User: How does this minibinder sit on its target, an HPt domain-containing protein from Gemmatimonadota?

Target: MAVKLTSRQQAQLQWLQLLPPKFDRIFRVVEQLSTQQADDVQLRGLARMLDELKAQASGLGIGALADTFGYMGMLMRRGGGHQLKVRGLRELLVGAKINYEGALRSASEEIRVEGDGTNPTPSP

Starting design: MSEEEEFKLFIKRLFKKMRADELENAIEAMERYLESPDIPPEERKFVEELVEFARNLLERRRQ

Modelled complex:
């Protein structure tokens, strides 16, 4: 089947395909936080998931996602405003979805044969 | 500065660190995100502002 896919490309694509359910989970916890129905166990669980997602994205070389999940995790641990956390998590989740789509495009366009292709998009 | 600007600034900083090809992919992803009919109006406005910023950033780098 995947005669042209490297192990790295397979790992990136497989991992990215697991993200939509995780985005849904993040959204649900954020909405529970917005209605003050999220307890500490749920919030700690979300923070751990974000830390794991950051580490996974970093290990796969998807830096924009790693940075975004990292910031979300730090926001979860920040003291202070409830409204700020809810708003920030909502906006960072949109950013994560955008970076997810960009990463999918990059992983699907990654050319295994650099000398055979025509033109990377060179931009200094 | 308002709290809303903090998160926009973070994403803008991500864009500033990107190579031009990465930034072009992010712009295309944002444009596809905006094609969905189910986007809440506030998310649409947020993403539209990011697209404008990213396009201006690319244009400035070419000068």
């Amino acid at each position: 089947m995947a005669v042209k896919l490297t192990s790295r490309q397979q790992a990136q694509l497989q991992w990215l395909q697991l993200l939509p359910p995780k985005f849904d989970r993040i959204f649900r916890v954020v909405e529970q936080l917005s209605t003050q129905q999220a307890d500490d166990v749920q919030l700690r669980g979300l923070a751990r998931m974000l830390d794991e997602l950051k580490a996974q994205a970093s290990g796969l070389g998807i830096g924009a996602l790693a940075d975004t999940f990292g910031y979300m995790g730090m926001l979860m641990r920040r003291g202070g405003g409830h409204q700020l956390k809810v708003r920030g998590l909502r906006e960072l989740l949109v950013g994560a979805k955008i970076n997810y789509e960009g990463a999918l495009r990059s992983a699907s366009e990654e050319i295994r044969v650099e000398g055979d292709g025509t033109n990377p998009t060179p931009s200094p | 500065m308002s709290e809303e600007e903090e998160f926009k600034l973070f994403i803008k900083r991500l864009f500033k660190k990107m190579r031009a090809d990465e930034l072009e992919n992010a712009i295309e992803a944002m444009e596809r995100y905006l094609e969905s009919p189910d986007i809440p109006p506030e998310e649409r406005k947020f993403v539209e502002e990011l697209v404008e910023f990213a396009r201006n950033l690319l244009e400035r780098r070419r000068q």

Advisor: Every structure and binding verdict here comes from computation, not experiment. The binder's first helix lays Phe7 and Phe10 against target Tyr71 and Leu92, flanked by salt bridges from binder Glu6 to target Arg78 and binder Lys17 to target Asp67. Its second helix follows the target from Val94 to Ser106, and its third meets target Glu91 and Val94.

User: With that as the baseline, is swapping leucine 14 to tyrosine and aspartate 21 to tyrosine favourable for binding?

Advisor: No, it is predicted to be very unfavourable, and no reliable pose emerges. Binder Leu14 originally rests against target Asp67, while binder Asp21 has no steady partner. A bulky ring may crowd position 14, but neither swap is isolated.

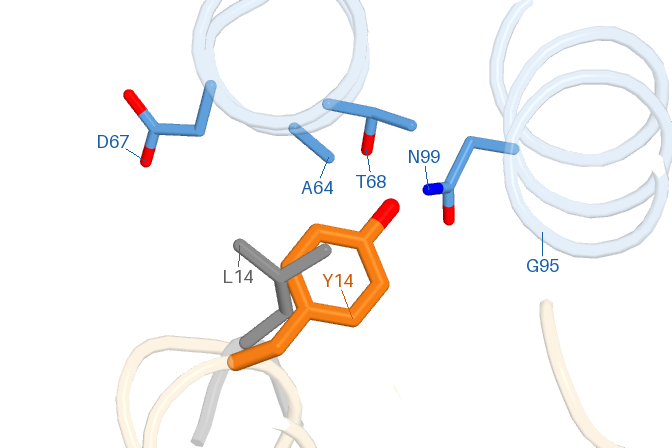
Leucine 14 to tyrosine is overlaid on the earlier pose near target Ala64 and Asp67, with the old side chain gray, the new orange and target residues blue. Here and below, any dashes link polar atoms that lie close in one sampled model; a bond that most other predictions lack is treated as absent in the text.

User: Is aspartate 21 to proline expected to increase affinity?

Advisor: Yes, an increase is expected, and this becomes the baseline. Neither side chain holds onto the target, so contacts don't explain it. Proline may steady the start of the binder's second helix.

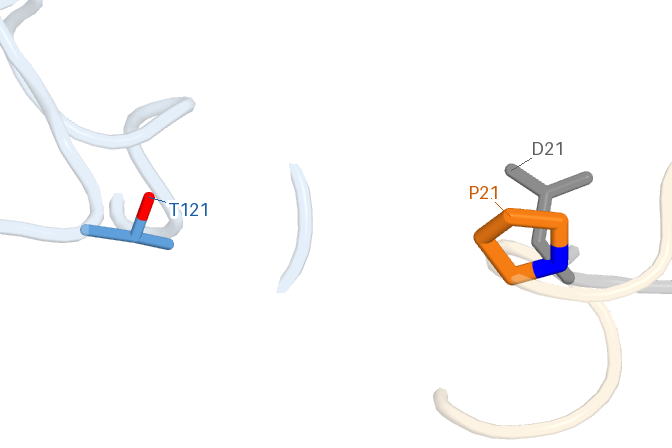
Aspartate 21 to proline is shown with target Thr121.

User: How do phenylalanine 7 to leucine and phenylalanine 10 to leucine affect the bound state?

Advisor: The modelled complex is strongly destabilised, so both rings stay. They cover target Tyr71, Leu92 and their neighbours, whereas the leucine version finds no convincing placement. Smaller aliphatic side chains probably fill this patch poorly.

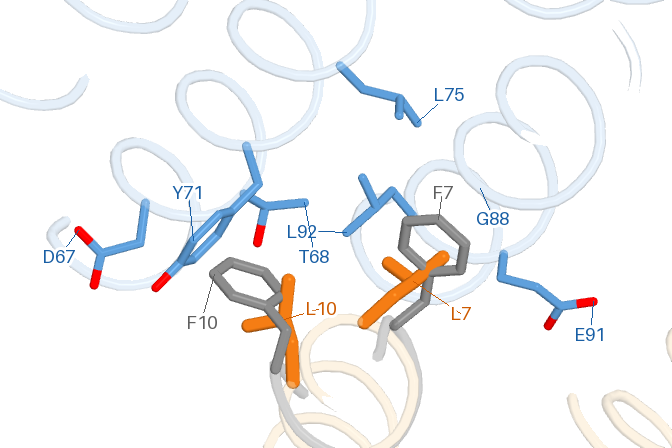
Phenylalanines 7 and 10 to leucine appear beside target Thr68, Tyr71, Leu75 and Leu92.

User: After glutamate 42 to glycine, how well does it bind?

Advisor: Less well, by prediction, so the baseline holds. Neither residue steadily touches the target, but binder Glu28 loses its packing against target Arg105. Glycine's flexibility may weaken the binder's third helix.

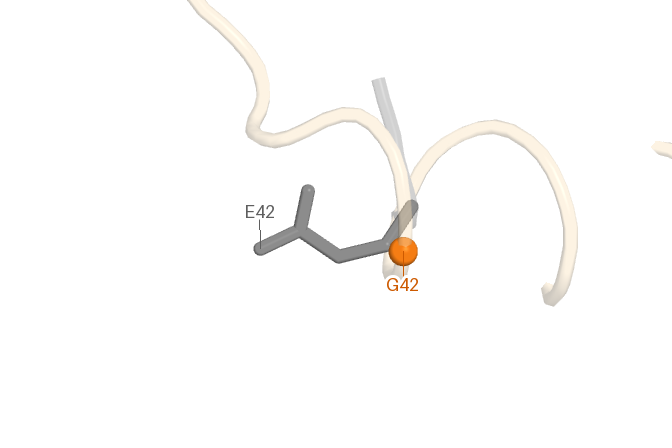
Glutamate 42 to glycine is shown with no target residue close enough to draw.

User: Is phenylalanine 7 to arginine a favourable swap?

Advisor: No, on this baseline it is computed to be very unfavourable. Binder Arg7 forms a salt bridge with target Glu91 but gives up the ring's contacts with target Leu75 and Leu84. Binder Glu6 also loses its hold on target Tyr71, and binder Glu28 its packing against target Arg105. Here the new charge pair apparently cannot cover those losses.

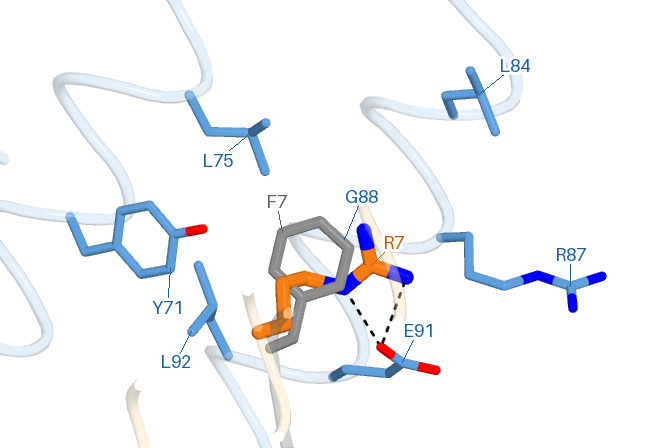
Phenylalanine 7 to arginine appears among target Tyr71, Leu75, Leu84 and Glu91.

User: Should glutamate 43 to methionine raise affinity?

Advisor: No, a large decrease is expected, and the swap is dropped. Binder Glu43 lies against target Val94, and methionine also reaches target Arg90 and Glu91. Elsewhere, binder Glu3 gains a salt bridge to target Arg78, but binder Phe7 leaves target Leu84 and binder Glu28 stops packing against target Arg105. Extra local contact may come at the expense of the wider fit.

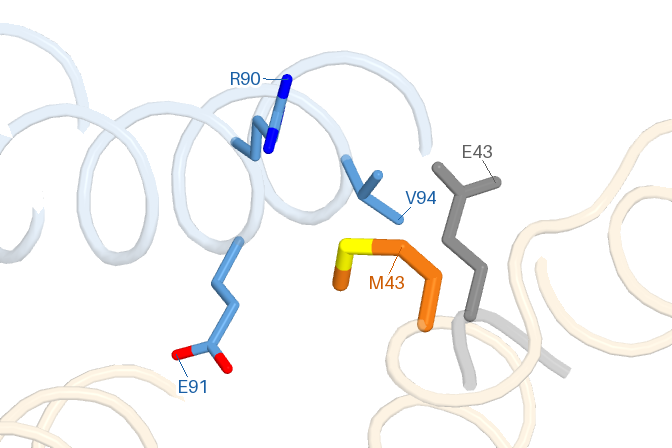
Glutamate 43 to methionine is drawn with target Arg90, Glu91 and Val94.

User: What do arginine 32 to tyrosine and valine 47 to tyrosine do to the bound state?

Advisor: They are predicted to destabilise it greatly, so neither is kept. Binder Arg32 pairs with target Glu101, despite sitting near the like charge of target Arg105, while its replacement has no steady partner. Binder position 47 moves from target Ile98 to Gly79 and Gly80, hydrogen bonding to the Gly79 backbone in a different pose.

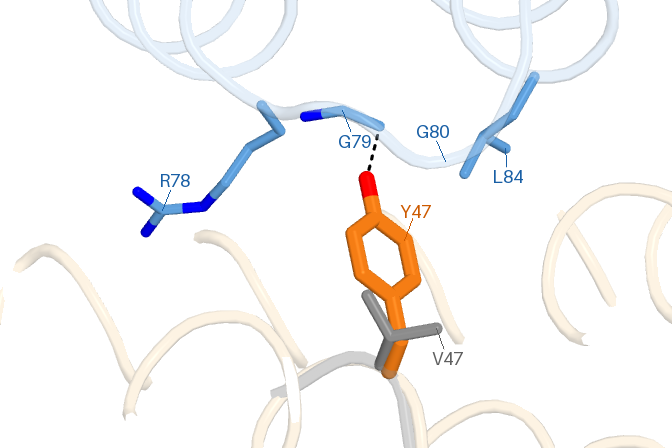
Valine 47 to tyrosine appears near target Gly79 and Gly80, with the old binder overlaid on the new pose.

User: How well does it bind after alanine 29 to lysine and glutamate 43 to glutamine?

Advisor: Much less well is the prediction, with no dependable pose. In the baseline, which stays, binder Ala29 sits against target Glu101 and binder Glu43 against target Val94. Lysine may be too long for alanine's spot, though either swap could be responsible.

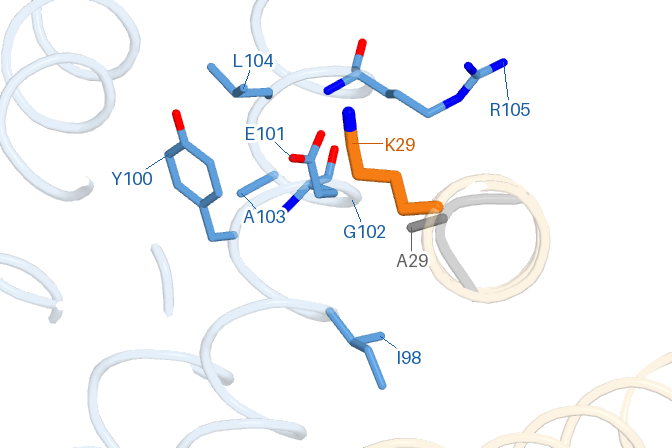
Alanine 29 to lysine is overlaid on the earlier pose near target Ile98, Glu101 and Arg105.

User: Is isoleucine 11 to phenylalanine, with arginine 19 to lysine, a favourable step?

Advisor: Yes, it is predicted to be favourable, and both join the baseline. Binder Ile11 only grazes target Glu91 and Gly95, whereas phenylalanine settles against target Thr68, Leu92 and Gly95. Binder loop position 19 has no steady contact either way. The ring plausibly fills space over the tiny glycine, though this step doesn't separate the swaps.

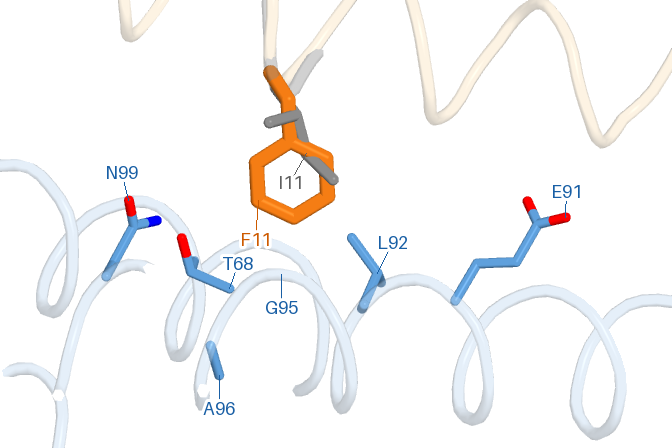
Isoleucine 11 to phenylalanine is shown with target Thr68, Leu92 and Gly95.

User: Would you expect glutamate 6 to arginine to increase affinity?

Advisor: No, a large decrease is expected, so glutamate stays. Binder Glu6 hydrogen bonds to target Tyr71 and pairs with target Arg78. Arginine merely brushes that tyrosine, and reversing the charge removes the salt bridge. Binder Phe7 and Leu14 also lose target Leu84 and Ala64 respectively, suggesting a disturbance along the helix.

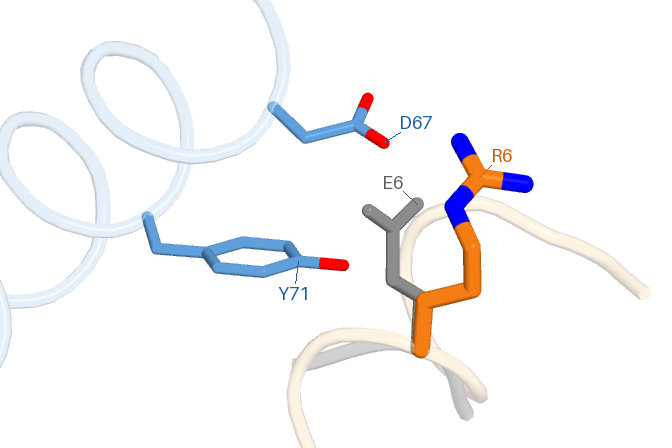
Glutamate 6 to arginine appears near target Asp67 and Tyr71, with the old binder overlaid on the new pose.

User: How would you characterise the impact of lysine 17 to glutamate and glutamate 43 to tyrosine?

Advisor: The computed bound state is severely destabilised, and both are discarded. Binder Lys17 normally pairs with target Asp67, and binder Glu43 touches target Val94, but this variant has no trustworthy pose. Repulsion from the target's aspartate is plausible, although the bulky tyrosine may also matter.

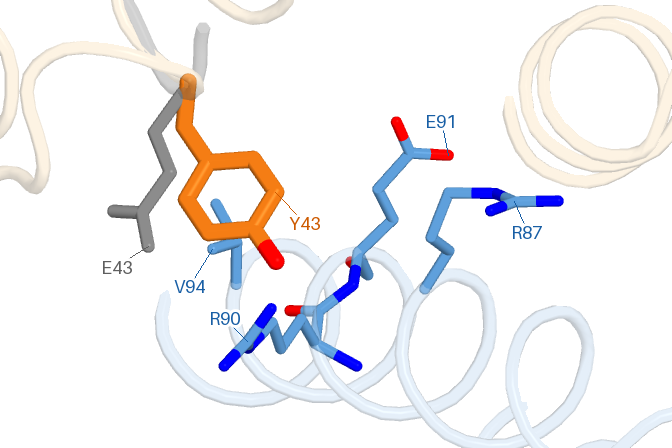
Glutamate 43 to tyrosine is overlaid on the earlier pose beside target Arg90, Glu91 and Val94.

User: After alanine 26 to valine, how well does it bind?

Advisor: Better than before, by prediction, making this the baseline. Binder Ala26 skims target Ile98, and valine extends that light touch to target Asn99 and Gly102. A little more hydrophobic bulk may narrow a gap.

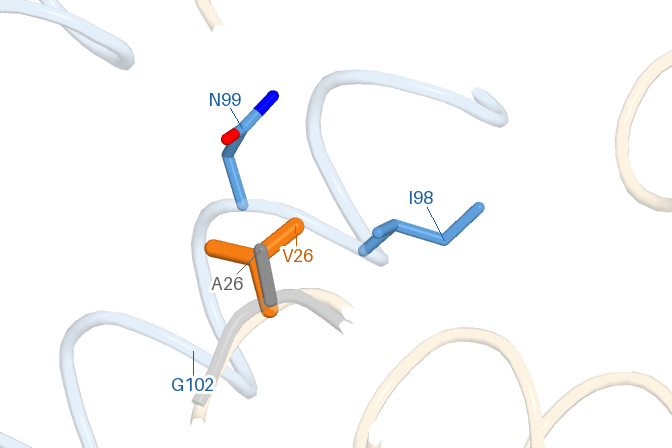
Alanine 26 to valine is drawn with target Ile98, Asn99 and Gly102.

User: Is glutamate 4 to threonine, together with phenylalanine 7 to arginine, favourable?

Advisor: Yes, the pair is predicted to be favourable, and both carry forward. Binder Glu4 hardly reaches target Glu91, whereas threonine rests against it and forms a hydrogen bond. Binder Arg7 makes a salt bridge to that same glutamate, keeping target Tyr71, Gly88 and Leu92 but losing Leu75 and Leu84. Binder Glu6 lets go of target Tyr71 and Arg78, while binder Asn25 gains target Gly102.

Removing a nearby negative charge may help arginine succeed where it fares badly alone. However, the baseline also differs from that earlier step, so threonine cannot take sole credit.

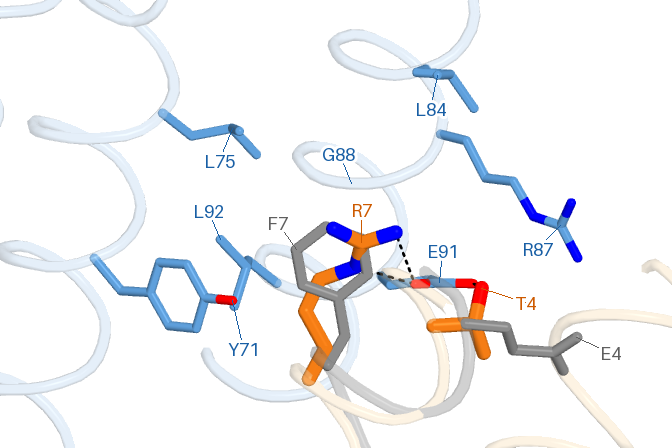
Glutamate 4 to threonine and phenylalanine 7 to arginine appear with target Tyr71, Glu91 and Leu92.

User: Is glutamate 48 to glutamine likely to increase affinity?

Advisor: No, essentially no change is expected, and the baseline stands. Neither residue steadily contacts the target, which may explain why losing the charge matters little.

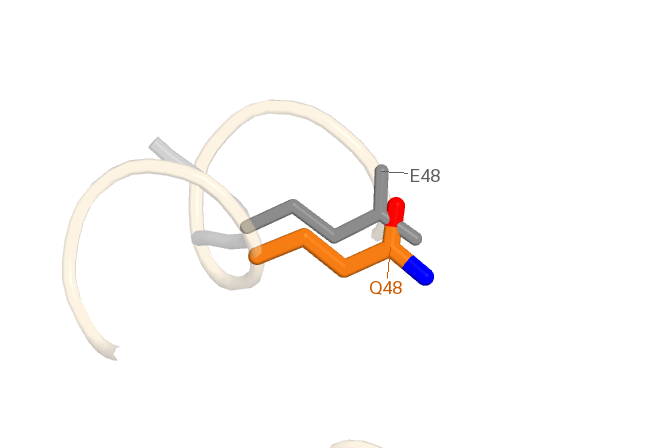
Glutamate 48 to glutamine is shown with no target residue within drawing range.

User: What is the impact of leucine 14 to asparagine on the bound state?

Advisor: Its predicted stability is about the same, so leucine remains. Both side chains touch target Ala64, and asparagine replaces packing against target Asp67 with a hydrogen bond, apparently an even trade.

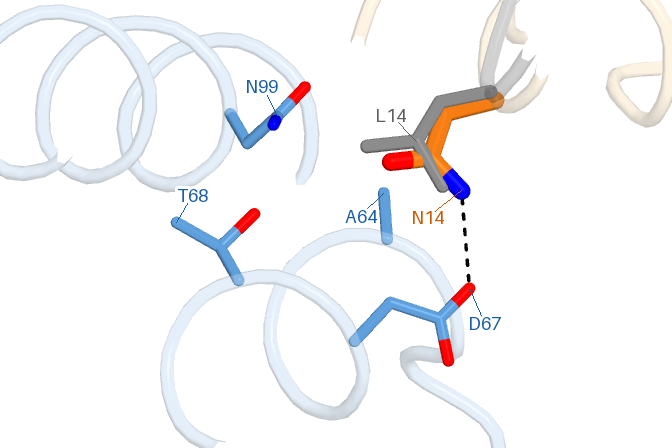
Leucine 14 to asparagine is drawn beside target Ala64 and Asp67.

User: How well does it bind with asparagine 25 to aspartate and methionine 30 to arginine?

Advisor: It is expected to bind far less well, so neither is adopted. Binder Asn25 lies against target Gly102 and Arg105 and hydrogen bonds to target Ser106, while binder Met30 covers target Ile98. The variant has no reliable pose. Burying charge is costly and aspartate lacks asparagine's hydrogen bond donor, so either swap might hurt.

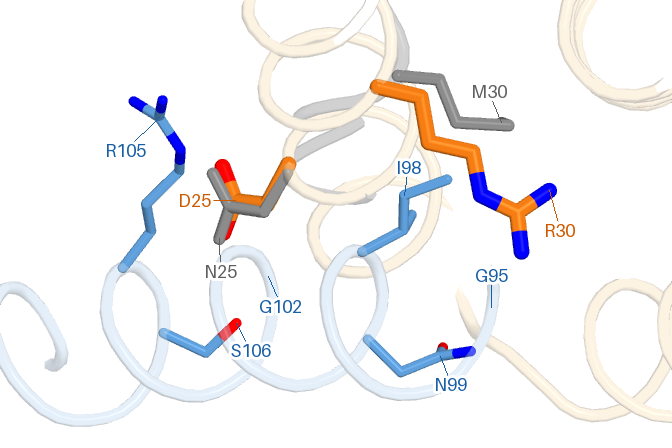
Asparagine 25 to aspartate and methionine 30 to arginine are overlaid on the earlier pose near target Ile98, Arg105 and Ser106.

User: On the current baseline, is glutamate 43 to methionine favourable?

Advisor: It is predicted to be neutral, so glutamate stays. Methionine again adds target Arg90 and Glu91 to the Val94 contact, and binder Thr4 gains a hydrogen bond to target Arg87. The earlier losses elsewhere don't recur, suggesting that this swap's cost depends on its surroundings.

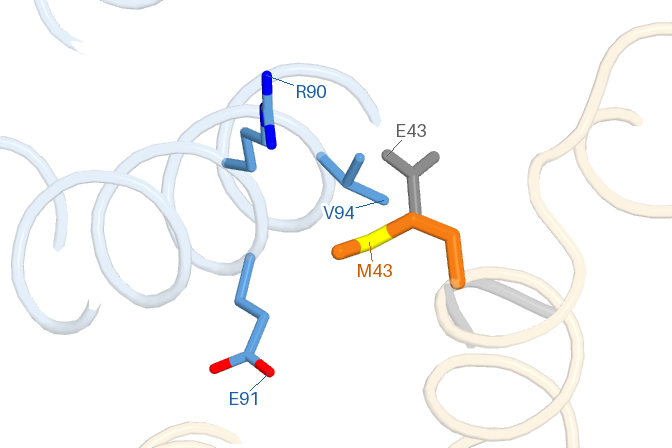
Glutamate 43 to methionine appears beside target Arg90, Glu91 and Val94.

User: Which design comes out best overall?

Advisor: It combines glutamate 4 to threonine, phenylalanine 7 to arginine, isoleucine 11 to phenylalanine, arginine 19 to lysine, aspartate 21 to proline and alanine 26 to valine. It is predicted to bind far better than the start, with a confidently modelled interface.

Final design: MSETEERKLFFKRLFKKMKAPELENVIEAMERYLESPDIPPEERKFVEELVEFARNLLERRRQ

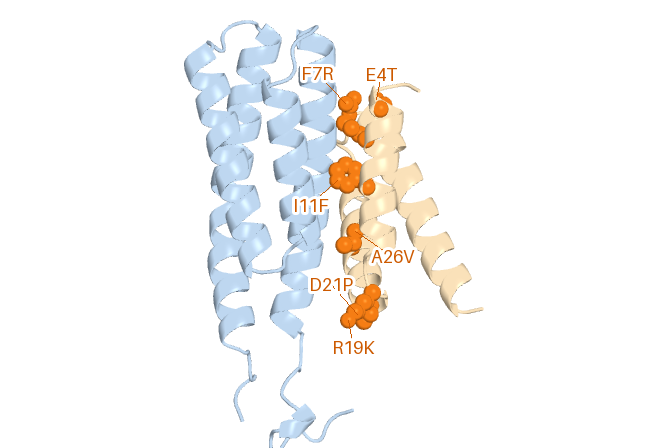
The whole final complex shows the target in pale blue and the binder in pale orange, with side chains changed from the start as orange spheres.

User: What does this target want from a binder?

Advisor: The predictions favour an aromatic centre, with binder Phe10 and Phe11 together covering target Thr68, Tyr71, Leu92 and Gly95. Beside it, they favour binder Thr4 and Arg7 as joint polar partners for target Glu91, and retain positive binder Lys17 opposite target Asp67. Around target Ile98 they favour nonpolar binder residues: Val26, Ala29, Met30 and Val47. Binder Asn25 supplies a hydrogen bond to target Ser106, binder position 14 accepts leucine or asparagine, and proline suits position 21.

In the binder, they disfavour arginine at 6, glycine at 42 and arginine at 7 without the accompanying swaps, while methionine at 43 is neutral at best. Paired swaps also caution, less specifically, against shrinking the central rings, adding bulk at 14, 29 or 47, reversing the charge at 17, or putting charges at 25 and 30.